A binder to this site on the bacterial plasmid maintenance system killer protein had to cover a largely helical surface that mixed exposed hydrophobic side chains with charges of both signs. The chemical problem was to bury the former without stranding the latter. All structures and changes in binding described here were predicted, not measured.

Target sequence: MIKNIVGKITKDIAGKGTSKKFPKKLNDRAIFILMALSDVNDFKDLKKICEPPSLKIHKLKGSMKDYWSITIQKPWCIIFKYHRGDFIDVEIGDYHD

Starting antibody Fv: VH: QVQLVQSGAEVKKPGSSVKVSCKASGGDFDGYSFSWVRQAPGQGLEWMGWIRLGYGKTNYAQKFQGRVIITADESSNTAYMELNSLKSEDTAVYYCAKLTFFINFDGKVRYTMILDIWGQGTMVTVSS VL: DIVLTQTPLSLPVSLGDQASISCRSSQSLVDSNGNTFLHWYLQKPGQSPKLLIYKASNRASGVPDRFSGSGSGTDFTLKISRVEAEDLGVYFCSQSYQNGTVTFGAGTKLELK

Predicted complex (target, then binder):
């Protein structure tokens, strides 16, 4: 279950379906991933959904080591923390910088 | 700009099946979801079902449950609608449409959808 | 199941008239944040339907400002301030609230007197 969402891009996509700081061509893919996070009951179901190479899921390193990332389309991804079926601090972001 | 192009008109006998295709092309848009809607001659719009790509989740209108099968080929951006056990009442124009979702977070995820890009329609005639 | 009831089913007009079309839902289409999940489509003669208004009051791209949508809860209205010939056709309201199912109203045919 998604516990909360973070950041203006994420809130705009969730509320308005679009954001000025996010490519419109990626809106549907971002929404698809957010809906997948809300639909799954555990993390292994999410990994099955992310088996296509275009939706790669991996754990982040360094200062972000508590976060996971799902690629929308480089450099754009959705990051989150995971705890016992819950997705926390879910955010659309640009990671290459 | 995304365009949806459907397969050609079909004439079918009662008791047979029909499979209509809908190919998304043009632009750089990746359509993840399709809906099918039909319209009998002189009648209104009747929703049949939708499919979400990625994990193939479908939802069918109760009227068509057990007779309709909606599938998709993600590699070709093509959706399919198969309607079985055809009757004369199934004579209609069959439309595919691209779904756009609006989601809201209010303690849980809620969503609604619009059909924002429509195919040209496929006439299916069921007659003896 | 959510039922959408459109009135009138036929609306004869002269060009330049105001037109008003109603859609009533059997259940509220508004969430706890005030978001509305009622949409309008126009099907011109011989054409596929096209999105006209989404989420009760938002005009789709390319839709003239003479079209306006309003309403909340169960009662929704589409208004055309000055009808033009290109506005003739059948107007459908639609919803997809909560269950992921889509329903359409029966349609309102806007036609010349």

Binder residues are marked HC (heavy chain) or LC (light chain) and numbered sequentially along each chain; unmarked residues belong to the target. Each candidate was compared with the parent sequence, the best design up to that point.

The first candidate, HC I to T at position 103, underperformed in silico. HC I103, in CDR-H3, had rested against A14, I31, L34 and M35, whereas the threonine could not be placed reliably. A smaller, more polar residue probably suited this hydrophobic patch poorly.

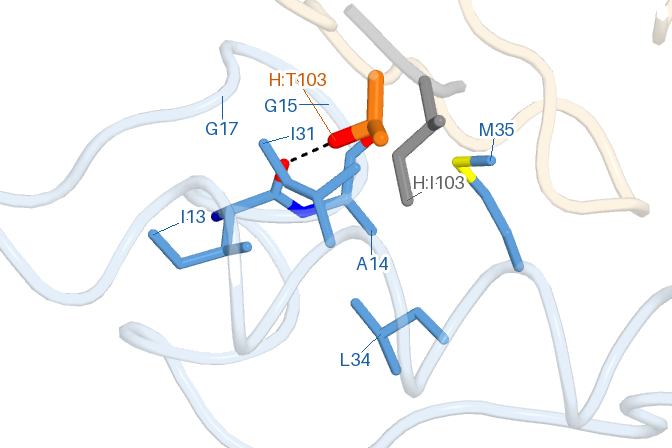
HC I to T at position 103 near A14, I31, L34 and M35, with the old side chain gray, the new one orange and target residues blue. These views use one predicted model apiece and draw its polar contacts as dashes; the text goes by what most predictions agree on, which may be fewer bonds.

In CDR-H1, HC D to W at position 30 made no appreciable computed difference and was not kept. A salt bridge with R29 gave way to packing against R29, F32 and L55, suggesting a roughly even trade.

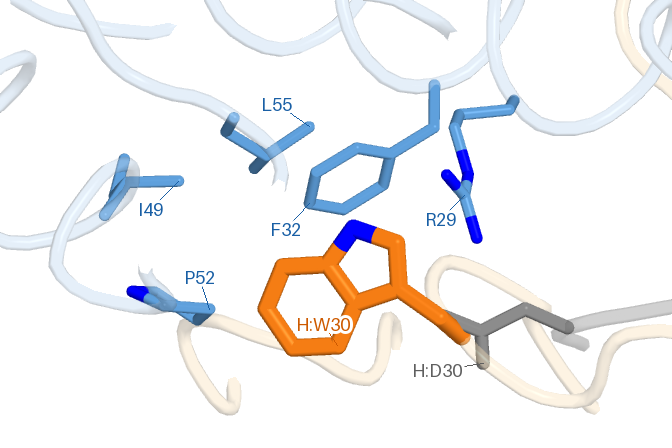
HC D to W at position 30 near R29, F32 and L55, with the old binder overlaid on the new pose.

HC I to Q at position 103 was computed to be unfavorable. No dependable pose emerged to replace the isoleucine's packing. Since glutamine is not short, polarity seemed the likelier common fault with threonine.

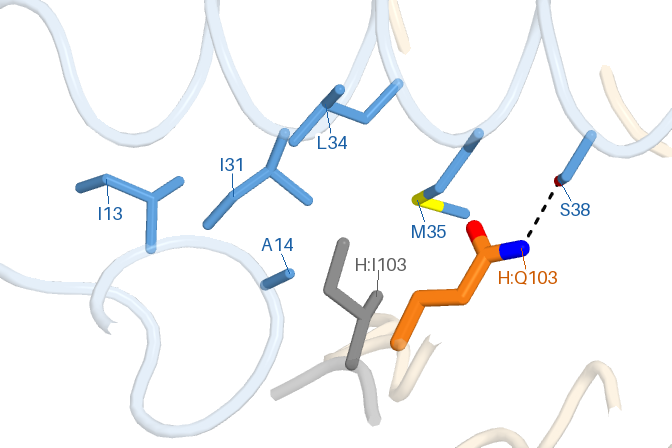
HC I to Q at position 103 near I31, L34 and M35.

HC D to L at position 30 outperformed the parent sequence in silico and replaced it. The salt bridge with R29 disappeared, and the leucine only grazed R29 and F32. That charge pair was evidently dispensable, but such sparse contact did not explain the gain.

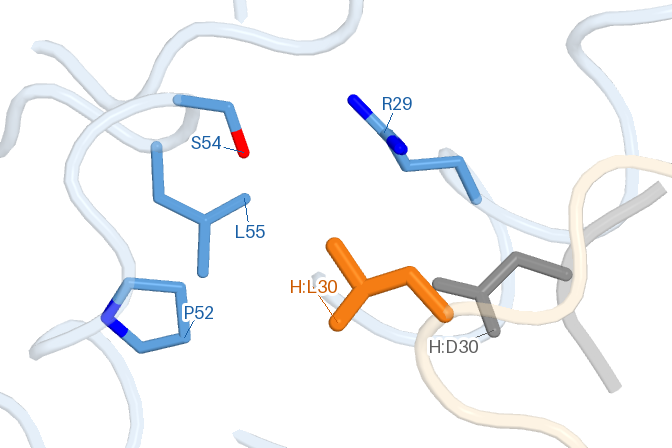
HC D to L at position 30 near R29, P52 and L55, with the old binder overlaid on the new pose.

Two CDR-H2 swaps, HC R to Q at position 52 and HC K to E at position 57, were together expected to hurt severely. Both original residues had formed salt bridges with D39, and neither replacement was modelled with confidence. Removing both positive charges and adding a negative one plausibly left D39 facing repulsion.

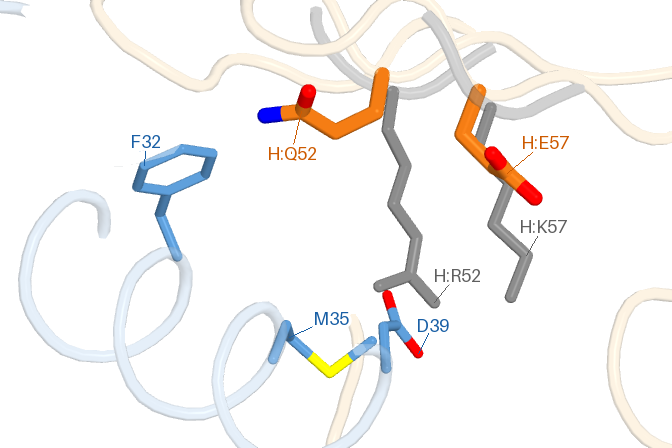
HC R to Q at position 52 and HC K to E at position 57 near D39, with the variant overlaid on the earlier pose.

Combining HC Y to N at position 55 with HC K to N at position 98 was computed to be strongly unfavorable. HC Y55 had lain against F32, A36 and I49 and hydrogen-bonded to D39, while HC K98 in CDR-H3 had paired with D28. The new pose was uncertain, and the loss could not be assigned to either swap.

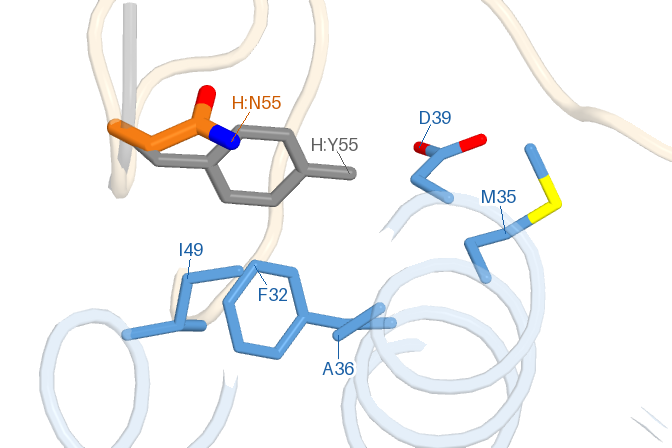
HC Y to N at position 55 near F32, D39 and I49, with the variant overlaid on the earlier pose.

HC G to F at position 31 was expected to help and was carried forward. Where glycine had scarcely reached F32, the ring packed against R29, F32 and L55, probably covering surface that had been left exposed. HC D28 also settled against R29, although HC K57 lost its salt bridge with D39.

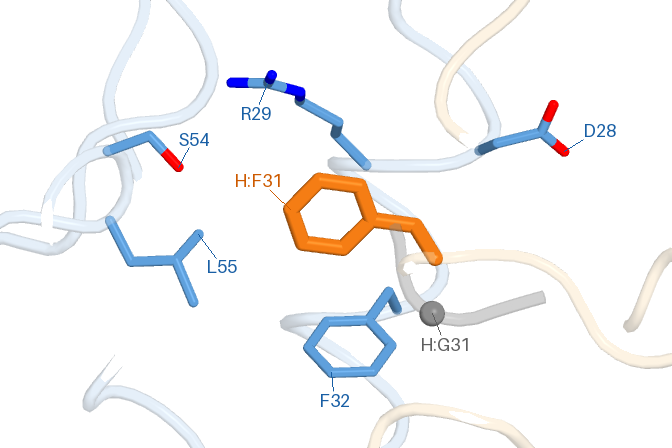
HC G to F at position 31 near R29, F32 and L55.

The candidate with HC D to F at position 28 and HC F to H at position 101 underperformed badly in silico. HC F28 still touched R29 but could not form the aspartate's salt bridge. In CDR-H3, HC H101 kept contact with M35 but lost I31, and the pose shifted. Either swap could have contributed.

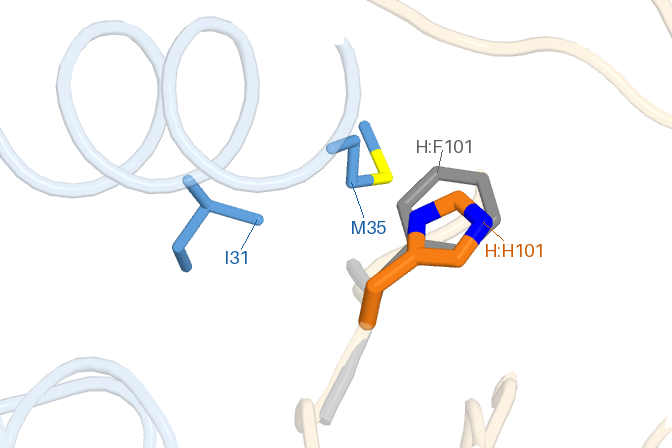
HC F to H at position 101 near I31 and M35.

HC F to I at position 31 was computed to be unfavorable. The isoleucine met D28, R29 and F32 but no longer reached L55, and HC R52 lost its packing on M35. The ring's reach and flat face appeared to matter beyond hydrophobicity alone.

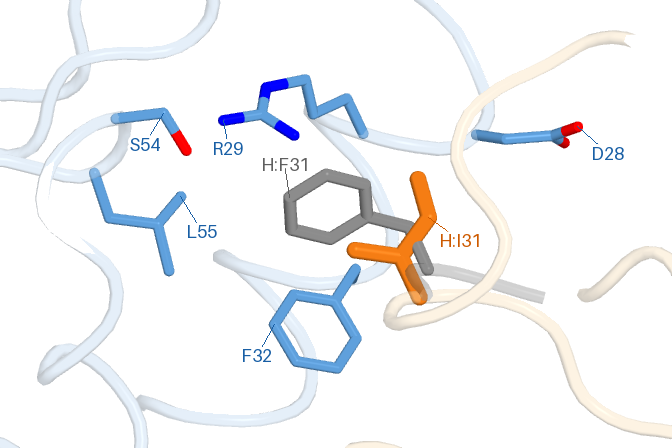
HC F to I at position 31 near D28, R29, F32 and L55.

A large predicted loss followed HC G to D at position 54 with HC I to V at position 103. The aspartate, in CDR-H2, pressed against F32, which glycine had only brushed. The valine kept the backbone hydrogen bond to A14 but lost the packing on L34 and M35. A charge against an aromatic ring and an underfilled patch were both plausible causes.

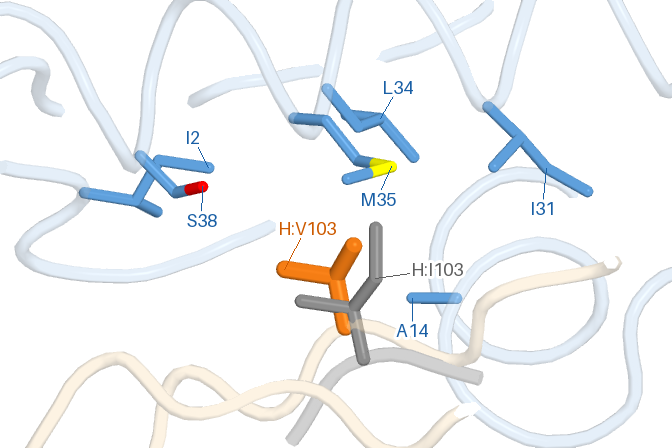
HC I to V at position 103 near A14, L34 and M35.

HC F to L at position 101 left predicted binding about level, and the parent sequence stood. Leucine covered I31 and M35 just as phenylalanine had, suggesting that this position did not require a ring.

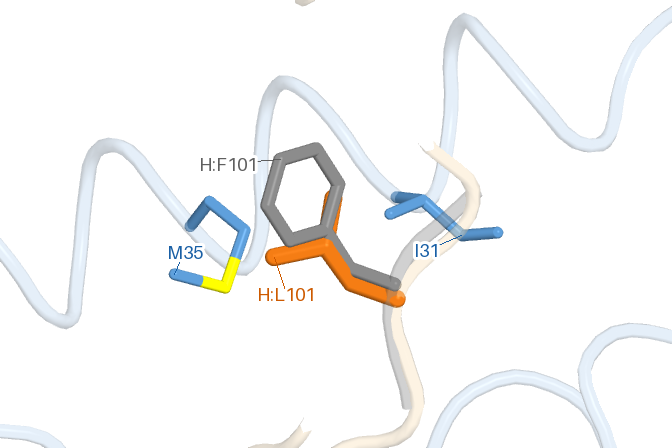
HC F to L at position 101 near I31 and M35.

HC K to R at position 98 was expected to hurt. The salt bridge with D28 survived, but HC Y32 lost its packing on D28, as did HC D28 on R29. The bulkier guanidinium group may have disturbed the neighboring CDR-H1 contacts.

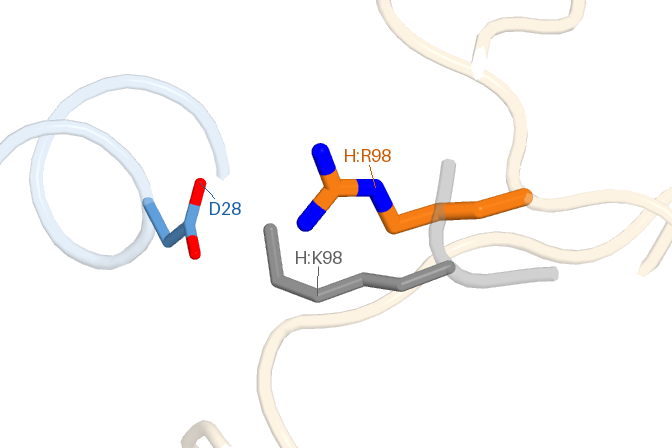
HC K to R at position 98 near D28.

HC V to Y at position 109, paired with LC K to S at position 55, underperformed in silico. The CDR-H3 tyrosine retained contact with S38 and added a hydrogen bond to its backbone. The CDR-L2 serine lost the lysine's hydrogen bond to the G15 backbone, which may have outweighed that addition, though neither swap was tested alone.

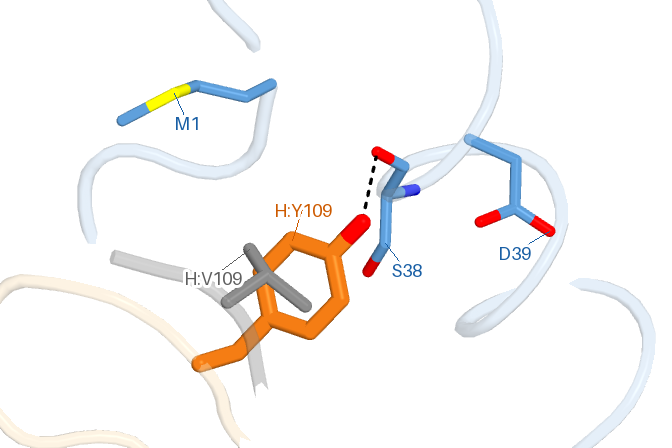
HC V to Y at position 109 near S38 and D39.

HC Y to D at position 55 with LC V to T at position 102 was computed to be favorable, giving a new parent sequence. The aspartate stayed against F32 and I49 but gave up the tyrosine's contacts with M35, A36 and D39, including hydrogen bonds to the target backbone. Meanwhile HC L30 and HC F31 reached P53, and HC F31 also met D28. Position 102, in CDR-L3, made no lasting target contact before or after. Closer seating of CDR-H1 might explain the gain, but neither swap could be credited separately.

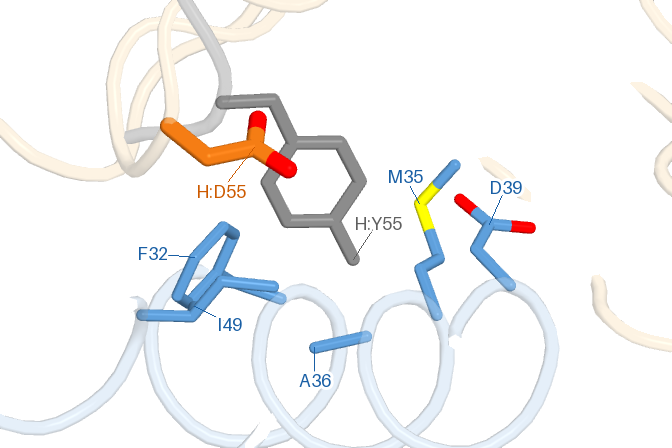
HC Y to D at position 55 near F32, M35, D39 and I49.

HC D to L at position 28 was expected to hurt greatly. The salt bridge with R29 vanished, leaving the leucine only marginally in touch with K25. The pose shifted, and HC L30 and HC F31 both lost P53. This aspartate, unlike the one at HC position 30, appeared to anchor the loop.

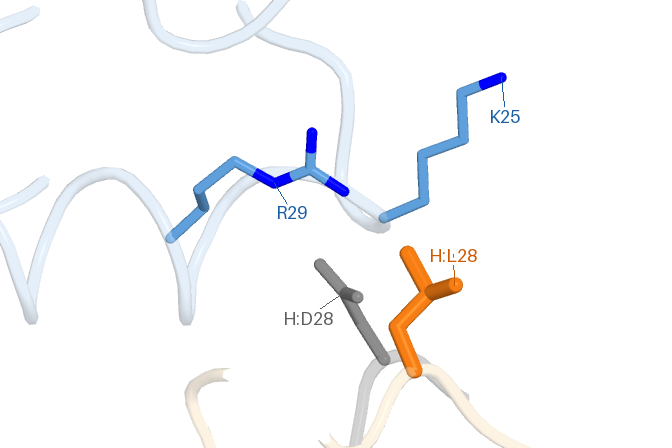
HC D to L at position 28 near K25 and R29.

HC I to L at position 103 with LC N to T at position 99 outperformed the parent sequence in silico and was adopted. The leucine preserved the backbone hydrogen bond to A14 and the packing on L34 and M35, though not the packing on A14. The CDR-L3 position had no steady target contact in either form. The contacts did not account for the gain, which belonged to the pair.

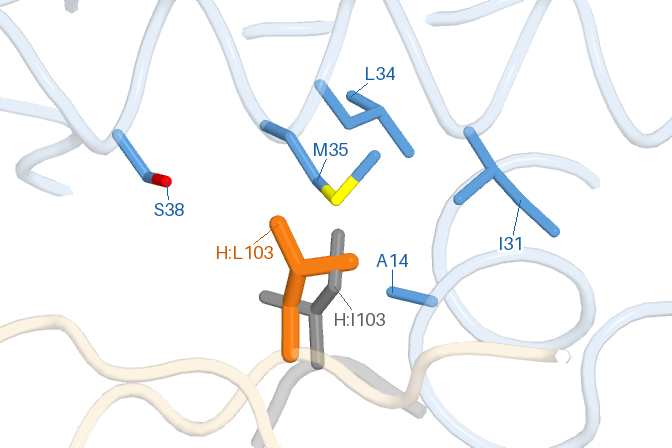
HC I to L at position 103 near A14, L34 and M35.

That candidate was the best overall, with a confidently modelled interface and far better predicted binding than the start. It carried HC L30, HC F31, HC D55, HC L103, LC T99 and LC T102.

Final sequence: VH: QVQLVQSGAEVKKPGSSVKVSCKASGGDFLFYSFSWVRQAPGQGLEWMGWIRLGDGKTNYAQKFQGRVIITADESSNTAYMELNSLKSEDTAVYYCAKLTFFLNFDGKVRYTMILDIWGQGTMVTVSS VL: DIVLTQTPLSLPVSLGDQASISCRSSQSLVDSNGNTFLHWYLQKPGQSPKLLIYKASNRASGVPDRFSGSGSGTDFTLKISRVEAEDLGVYFCSQSYQTGTTTFGAGTKLELK

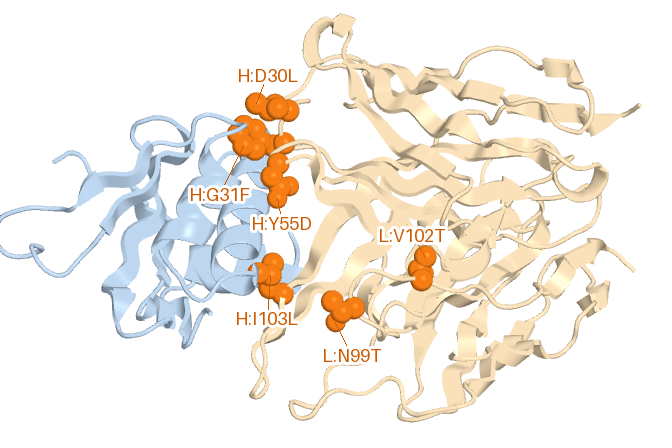
The final complex, with the target pale blue, the binder pale orange and side chains that differ from the start as orange spheres.

The predictions favored hydrophobic cover flanked by matched charges. The patch around L34 and M35 suited leucine or isoleucine at HC position 103 and phenylalanine or leucine at HC position 101. The surface around F32, P53 and L55 favored an aromatic ring at HC position 31, with leucine beside it at HC position 30. The charge pairs to preserve were HC D28 with R29, HC K98 with D28, and HC R52 and HC K57 with D39, although the last two were only tested together. HC F105 against I2 and I5, and LC K55 at the G15 backbone, also persisted in the final model.

The predictions disfavored polar side chains at HC position 103, hydrophobic ones at HC position 28, isoleucine in place of the ring at HC position 31, and arginine at HC position 98. Valine at HC position 103 and added acids at HC positions 54 and 57 were suspect, but only on the evidence of paired swaps.